Engineer: A lone aspartate sits among the methionines, alanines and arginines of this mostly helical site on a DUF2384 domain-containing protein from an unclassified Cupriavidus. The binder is an antibody Fv, numbered sequentially along each chain.

Target: MTARDEERKVLDRCEAASRGDVSVAADQREANVFRVAAMVLQSRFPMEAARMMAASDQYFRTHPADLVPSAEVVRNGWVWGLPRLRDMLTMQLRHH

Starting design: VH: QVQLQESGPGLVKPSQTLSLTCSFSGFSSSNDNGGLGWIRQPSGKGLEWLAYIWSKDRTSYNPSLKSRLTISKDTSKNQVSLKITSVTAADTAVYFCAREGQNGFDYWGQGTLVTVSS VL: DIQMTQSTSSLSASVGDRVTITCRASQRVDFRLAWYQQKPGKAVKLLIYYTLFQHSGVPSRFSGSGSGTDYTLTISSLQQEDFATYFCQQSSSSHATFGQGTKLEIK

Co-folded model of the target and the binder:
């Protein structure tokens, strides 16, 4: 799987969670990505951010030890950086 | 369908242990959906969260009261109990049990008044 | 500990008014904020969860907003039955904390 394929998967999963189509994150990586995505989108896309945060929180109800700091999410390569994540998600959510 | 009912002694003397019971129905306490908490409200004052217990016998306590609190669960009786040791007049309040679901405290009991008095 | 402050303890308004009740957290709570209604002699009701979402059966006139540390509950057209005390609550930390409450009185 290419780096572009991984990036697209992150964006599509975040968008699905933002619409309520994903009610719980699938694994540790996704739960932490949803949390960070919600944090970077909260001012401009508050409804979408709240849905992503809820999907993340649902995972951590049963996996509390899997939560990692936002810096570790970036360091692990689970997202390509917070400004880029914000900008790419902003474009995707605006596009319809 | 979800019902919660608090039961308590009404009157407790200072320095004694206050024991409260919450009887519940309409949901399974063995699922991750069945967390139960205790919240109290002194007369004319706000709400204070005390303790929380999940179906896995995991607990959380208000840190300012932790040394005096014990929460426990009897799955066979559908009951959650709270004990508060060494009570004073400051413990006089209405005591609520509430279910914490995925969306917050979505069901509450009617509350039971406990008065701490000589 | 995350402290929740409702700066207004009592508020008077007339039926039909738009009412806004505010809540401030001492730290970021990032949408993990709920609003509750308490009427004398009745069970406490959940109104709004995750800042924005109405709990089942809650009238559409109740809405929530906010982010970070500053949150609001809005009643768009106040009804007689809305006389009650309203509490915010955060679930961002491992233990819940509530605001002091805002009592809404109908003129």
């Amino acid at each position: 799987m290419t780096a572009r394929d991984e990036e697209r998967k992150v964006l599509d999963r975040c968008e699905a969670a933002s619409r309520g189509d994903v009610s719980v994150a699938a694994d540790q990586r996704e739960a932490n990505v949803f949390r960070v995505a919600a944090m970077v989108l909260q001012s401009r896309f508050p409804m979408e951010a709240a849905r992503m945060m809820a999907a993340s929180d649902q995972y951590f109800r049963t996996h509390p030890a899997d939560l990692v700091p936002s810096a570790e999410v970036v360091r692990n390569g689970w997202v390509w950086g917070l400004p880029r994540l914000r900008d790419m998600l902003t474009m995707q959510l605006r596009h319809h | 369908q979800v019902q919660l009912q608090e039961s308590g002694p009404g009157l407790v003397k200072p320095s004694q242990t206050l024991s409260l019971t919450c009887s519940f129905s309409g949901f399974s306490s063995s699922n991750d959906n069945g967390g139960l908490g205790w919240i109290r409200q002194p007369s004319g004052k706000g709400l204070e969260w005390l303790a929380y217990i999940w179906s896995k016998d995991r607990t959380s306590y208000n840190p300012s009261l932790k040394s005096r609190l014990t929460i426990s669960k009897d799955t066979s009786k559908n009951q959650v109990s709270l004990k508060i040791t060494s009570v004073t007049a400051a413990d006089t309040a209405v005591y609520f049990c509430a279910r914490e679901g995925q969306n917050g405290f979505d069901y509450w009991g009617q509350g039971t008044l406990v008065t701490v008095s000589s | 500990d995350i402290q929740m402050t409702q700066s207004t303890s009592s508020l008077s308004a007339s039926v039909g008014d738009r009412v806004t009740i505010t809540c401030r957290a001492s730290q970021r709570v990032d949408f993990r904020l709920a609003w509750y209604q308490q009427k004398p002699g009745k069970a406490v009701k959940l109104l709004i969860y995750y800042t924005l979402f109405q709990h089942s059966g809650v009238p559409s006139r109740f809405s929530g907003s906010g982010s970070g540390t500053d949150y609001t509950l809005t009643i768009s057209s106040l009804q007689q039955e809305d006389f009650a005390t309203y509490f915010c609550q955060q679930s961002s930390s491992s233990h819940a904390t509530f605001g002091q409450g805002t009592k809404l009185e109908i003129k």

Analyst: That aspartate, target D57, forms a salt bridge with light R32 and a hydrogen bond with light Y50. Binder residues are marked heavy or light, and the rest are the target's. Every structure and binding effect here is computed, with nothing measured. Each round builds on the best design so far, the reference, and is compared with it.

Engineer: Heavy R58 grazes R61, while light F31 rests against Q42, P46, A49 and A50. Does heavy R58→K / light F31→Y tend to improve or spoil binding?

Analyst: It is predicted to spoil it, and no reliable pose emerges. Tyrosine's hydroxyl may be unwelcome beside those alanines, but the lysine could equally be responsible. The start remains the reference.

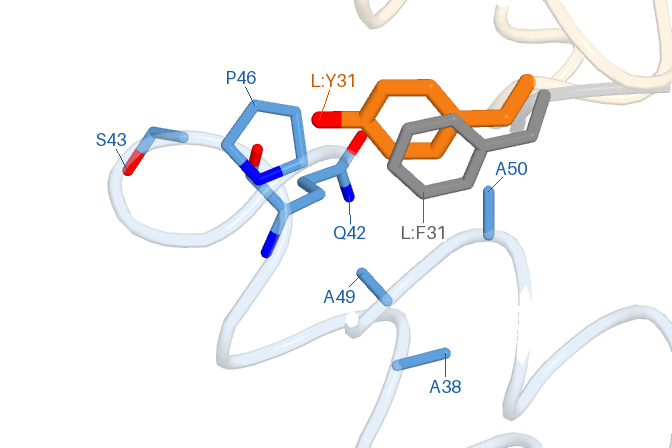
Light F31→Y is laid onto the reference pose near Q42, P46, A49 and A50, with the old side chain gray, the new orange and the target's residues blue. Each close-up shows one of several predicted models, with close polar atoms joined by dashes; the text follows the consensus of the predictions, so the two can differ.

Engineer: Heavy G34 has no lasting contact, and light D30 skims M39, Q42 and M53, next to light F31's patch. Is heavy G34→A / light D30→Q / light F31→L a poorer binder than the reference?

Analyst: No, it is modelled as a better one and becomes the reference. Light Q30 hydrogen-bonds to Q42, light L31 covers Q42, A49 and A50, and heavy A34 still has no lasting contact. Light S67 and the light G68 backbone also engage Q42, while heavy N33 bonds to Q58. The added polar contacts may explain the gain, though no single mutation can take the credit.

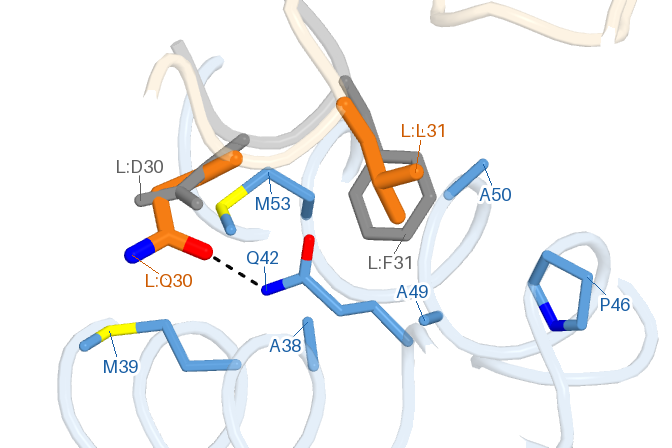
Light F31→L and light D30→Q appear with M39, Q42, A49 and A50.

Engineer: Light Q30 holds that bond to Q42, and light Y50 lies across M53, A54 and D57. Sort light Q30→V / light Y50→E into stronger binder, weaker binder or no change.

Analyst: A far weaker binder by prediction, with no dependable placement. Valine's side chain cannot hydrogen-bond, and glutamate replaces a ring with a negative charge that probably repels D57.

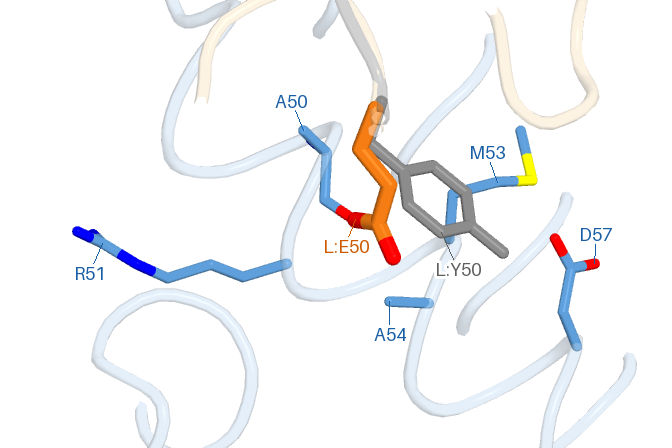
Light Y50→E is overlaid on the reference pose beside M53, A54 and D57.

Engineer: Heavy G101 brushes R61, light Y50 bonds to D57, and light F53 leans on M47, A50 and R51. Would heavy G101→Q / light Y50→N / light F53→Y bind weaker or stronger?

Analyst: Much weaker, the prediction says, and the complex is uncertain. Asparagine is probably too short to cover M53 and A54 while reaching D57, although the other mutations may contribute.

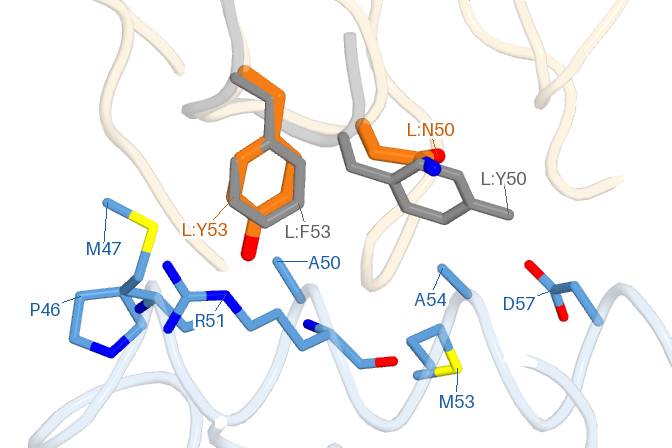
Light F53→Y and light Y50→N sit on the reference pose near M47, A54 and D57.

Engineer: At those same positions, with the same contacts at stake, does heavy G101→E / light Y50→I / light F53→Y improve or spoil binding?

Analyst: It is expected to spoil it badly, again without a trustworthy structure. Isoleucine is hydrophobic but offers D57 no hydrogen bond. Both rounds also share light F53→Y and alter heavy G101, so the cause stays open.

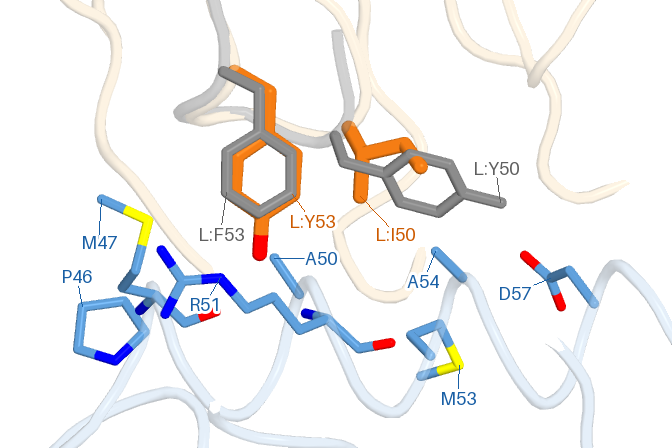
Light F53→Y and light Y50→I are placed on the reference pose by M47, M53 and D57.

Engineer: Heavy N33 bonds to Q58, while heavy G101 just reaches R61 and light R28 just reaches Q42. Is heavy N33→L / heavy G101→D / light R28→E a poorer binder?

Analyst: Yes, far poorer as computed, and its position on the target is unresolved. Leucine lacks the amide that bonds to Q58. An aspartate near R61 might look attractive, but replacing glycine can reshape a loop, and any benefit fails to rescue this combination.

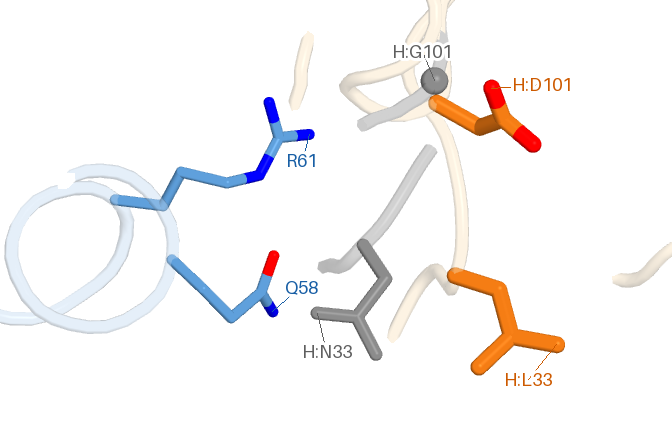
Heavy N33→L and heavy G101→D are superimposed on the reference pose near Q58 and R61.

Engineer: Light L31 touches Q42, A49 and A50. Where does light L31→F alone belong: stronger, weaker or unchanged?

Analyst: Weaker, in the prediction. The ring keeps those contacts and adds M53, but Q42 loses its hydrogen bonds to light Q30 and light G68, and its packing with light S67. In this setting, the extra bulk seems to disturb that network.

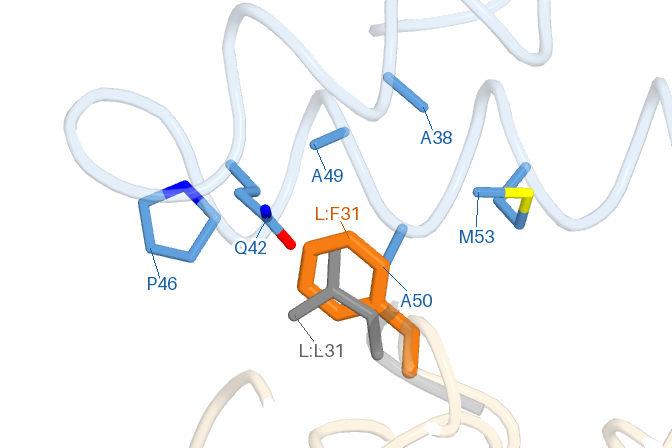
Light L31→F is shown among Q42, A49, A50 and M53.

Engineer: Heavy D32 has only a glancing contact with R61. Light R32 lies against M53 and pairs with D57. Would heavy D32→G / light R32→N bind weaker or stronger?

Analyst: Far weaker is the expectation, with no credible pose. Short, neutral asparagine cannot make the salt bridge to D57, a plausible cause, though glycine might also loosen the heavy-chain loop.

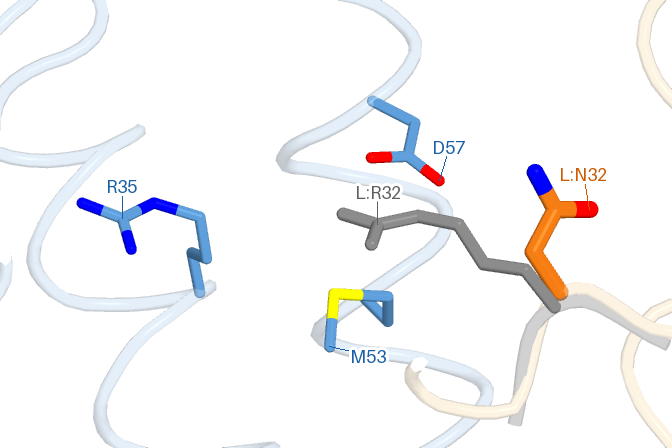
Light R32→N is laid over the reference pose with R35, M53 and D57.

Engineer: Staying with heavy D32 at the fringe of R61, does heavy D32→E tend to improve or spoil binding?

Analyst: It seems to do neither in the model, so the reference stands. The longer side chain reaches T62 and keeps its charge, but that extra contact apparently adds little.

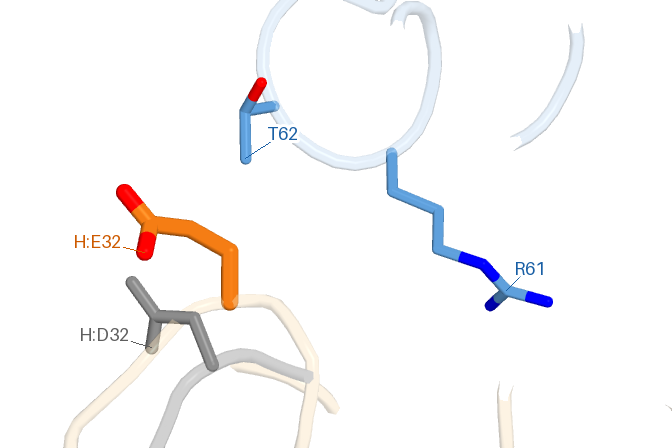
Heavy D32→E appears beside R61 and T62.

Engineer: Light L31 meets Q42, A49 and A50, and light F53 meets M47, A50 and R51. Is light L31→Q / light F53→G a poorer binder?

Analyst: Yes, predicted to be much poorer, with no settled arrangement. One position turns polar and the other loses its side chain, which probably strips hydrophobic cover from around A50.

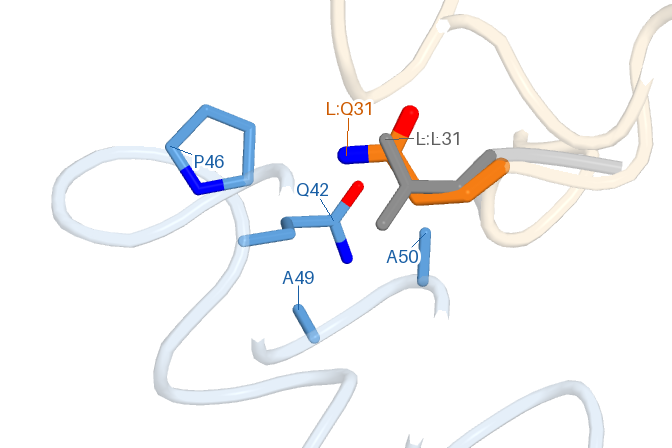
Light L31→Q is set onto the reference pose by Q42, A49 and A50.

Engineer: Heavy Q102 rests on Q58, and light F53 still covers the M47 patch. Sort heavy Q102→D / light F53→A: stronger, weaker or no change?

Analyst: Much weaker as modelled, and the geometry is too doubtful to read. Alanine probably leaves that patch exposed, while aspartate brings a shorter, charged side chain toward Q58. Either could be costly.

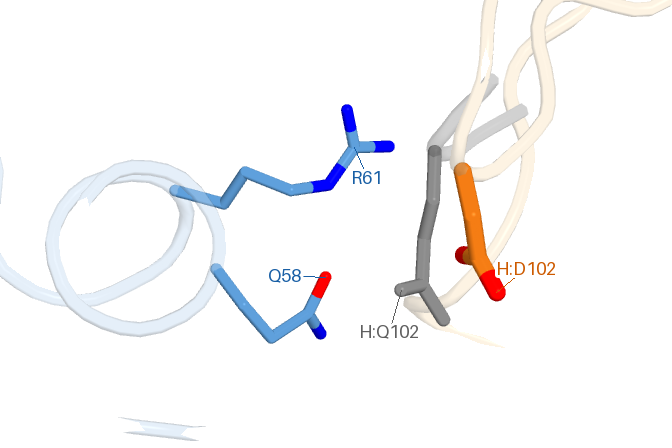
Heavy Q102→D is overlaid on the reference pose near Q58 and R61.

Engineer: Heavy N33, in CDR-H1, hydrogen-bonds to Q58. Would heavy N33→G alone bind weaker or stronger?

Analyst: Weaker, most likely, going by the prediction. The glycine backbone bonds to R61 instead, which apparently does not repay the lost bond to Q58 or the added flexibility.

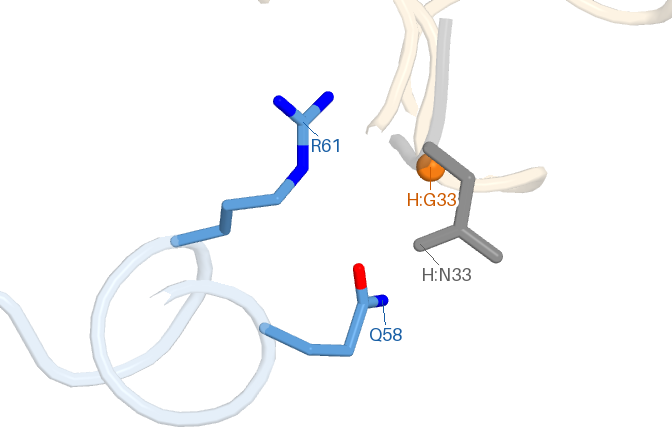
Heavy N33→G is drawn with Q58 and R61.

Engineer: Heavy W54, in CDR-H2, hardly meets R61. Does heavy W54→D improve or spoil binding?

Analyst: It is computed to spoil it severely, leaving no convincing pose. So faint a contact doesn't explain that. The large ring may support the neighboring loops or shield R61 in a way that a small acid cannot.

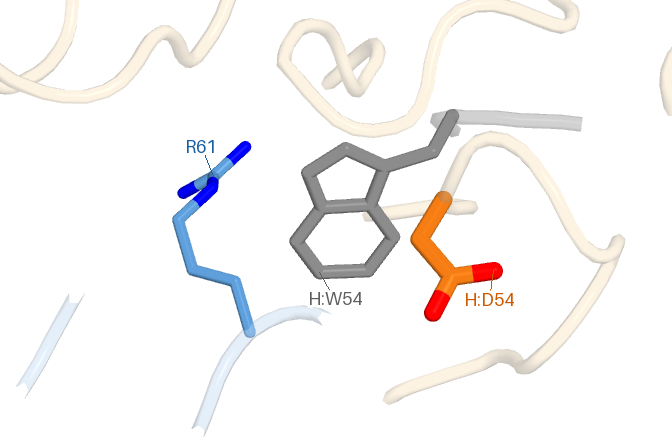
Heavy W54→D is shown next to R61.

Engineer: Light F53, in CDR-L2, presses against M47, A50 and R51. Is light F53→L a poorer binder than the reference?

Analyst: No, it is predicted to be better, and it becomes the reference. Leucine keeps the same partners, perhaps fitting against the helix more easily than a rigid ring. Light Q30, light S67 and light G68 lose their hold on Q42, so that network appears dispensable here.

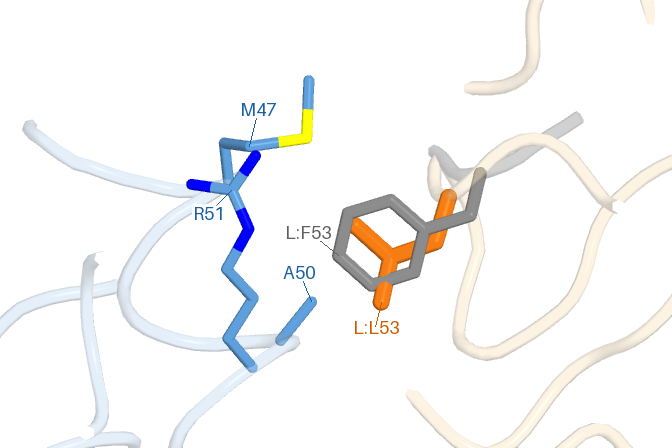
Light F53→L appears against M47, A50 and R51.

Engineer: Light Q30 now only grazes M53, and light L53 covers M47, A50 and R51. Is light Q30→L / light L53→V stronger, weaker or unchanged?

Analyst: Far weaker by computation, with no reliable complex. Valine is shorter and branches close to the backbone, so it may not span the patch. The leucine at light position 30 could also be at fault.

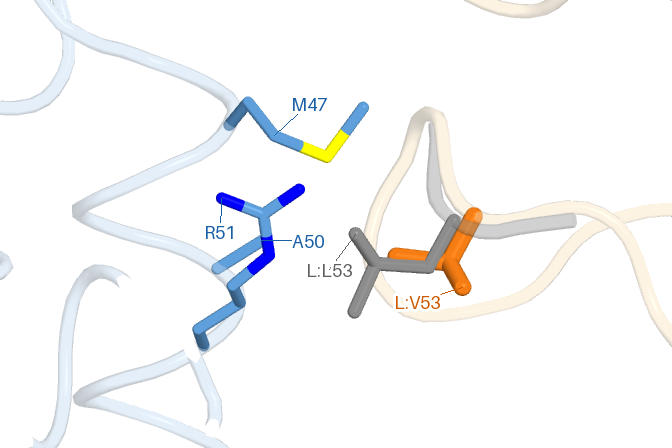
Light L53→V is drawn beside M47, A50 and R51.

Engineer: In this reference, the heavy G101 backbone bonds to R61, and light L31 rests only on A49. Would heavy G101→I / light L31→F bind weaker or stronger?

Analyst: Stronger, the model suggests, and both mutations carry forward. Light F31 spreads over A38, Q42, A49, A50 and M53, while light R32 leaves M53. Heavy I101 has no persistent target contact, so any effect may come through loop shape. Phenylalanine alone fares worse in its earlier round, but here the Q42 network is already gone, which may remove its cost. The two mutations' shares cannot be separated.

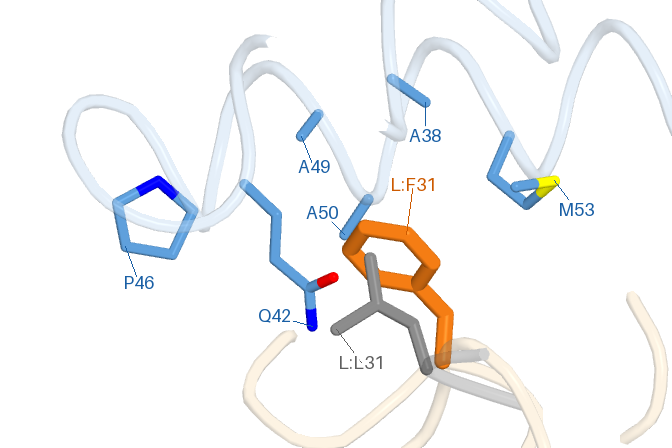
Light L31→F is shown with A38, Q42, A49, A50 and M53.

Engineer: Heavy R58 now touches T62 and sits near the like charge of R61. Heavy E100 forms a salt bridge with R61, as light R32 does with D57. Does heavy R58→L / heavy E100→Y / light R32→V improve or spoil binding?

Analyst: It is predicted to spoil it greatly, and no pose is dependable. Removing both salt bridges probably outweighs any relief from the repulsion between the arginines.

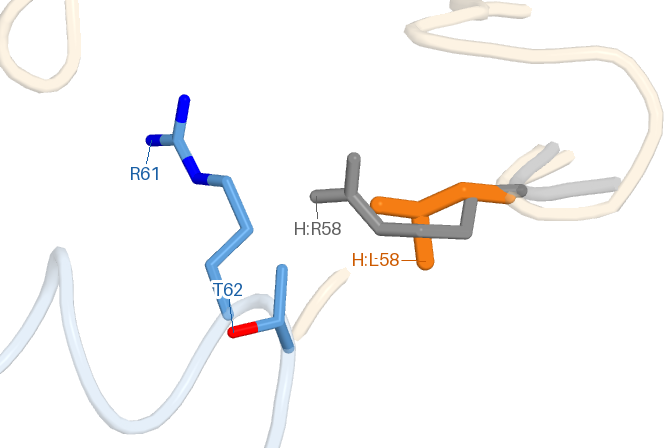
Heavy R58→L is laid onto the reference pose near R61 and T62.

Engineer: Heavy E100, in CDR-H3, pairs with R61. Is heavy E100→Q alone a poorer binder?

Analyst: Yes, far poorer in the prediction. Glutamine merely brushes R61, and light F31 loses A38. Since the side chain stays nearly the same size, the negative charge is probably what matters.

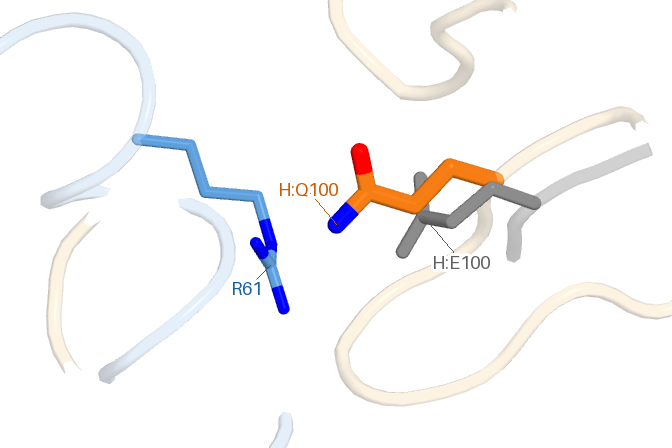
Heavy E100→Q appears beside R61.

Engineer: Which design is best overall?

Analyst: The one carrying heavy G34→A / heavy G101→I / light D30→Q / light F53→L, with light F31 as in the start. Its predicted binding is far better than the starting design's, and its interface is modelled with confidence.

Final design: VH: QVQLQESGPGLVKPSQTLSLTCSFSGFSSSNDNAGLGWIRQPSGKGLEWLAYIWSKDRTSYNPSLKSRLTISKDTSKNQVSLKITSVTAADTAVYFCAREIQNGFDYWGQGTLVTVSS VL: DIQMTQSTSSLSASVGDRVTITCRASQRVQFRLAWYQQKPGKAVKLLIYYTLLQHSGVPSRFSGSGSGTDYTLTISSLQQEDFATYFCQQSSSSHATFGQGTKLEIK

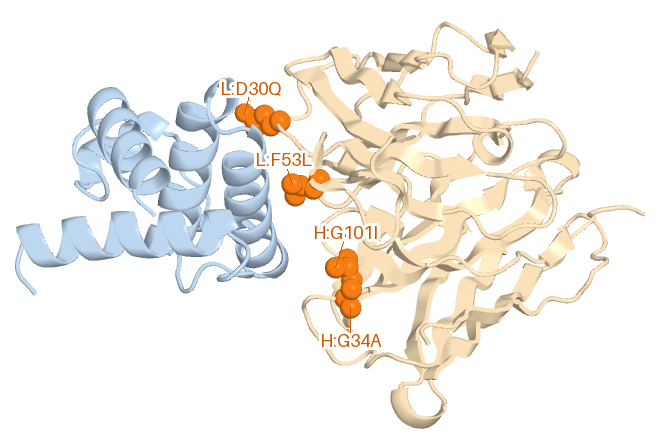
The whole final complex shows the target in pale blue and the binder in pale orange, with side chains that differ from the start as orange spheres.

Engineer: What does this target want from a binder?

Analyst: The predictions favor hydrophobic cover along one stretch of helix and complementary charges further along it. Light F31 lies over A49, A50 and M53, light L52 over P46 and M47, and light L53 over M47, A50 and R51. Leucine is preferred to phenylalanine at light position 53, whereas the choice between them at light position 31 seems to depend on the surrounding design.

For D57, they favor the positive charge of light R32 and the hydrogen-bonding aromatic side chain of light Y50. For R61, they favor an acid at heavy E100 with the ring of heavy W54 alongside, while heavy N103 hydrogen-bonds to both D57 and R61.

The clearest things to avoid, each seen in isolation, are neutralizing heavy E100, turning heavy W54 into aspartate and reducing heavy N33 to glycine. Replacing light R32 or light Y50, or going smaller than leucine at light position 53, is also disfavored, though that evidence comes only from combined mutations.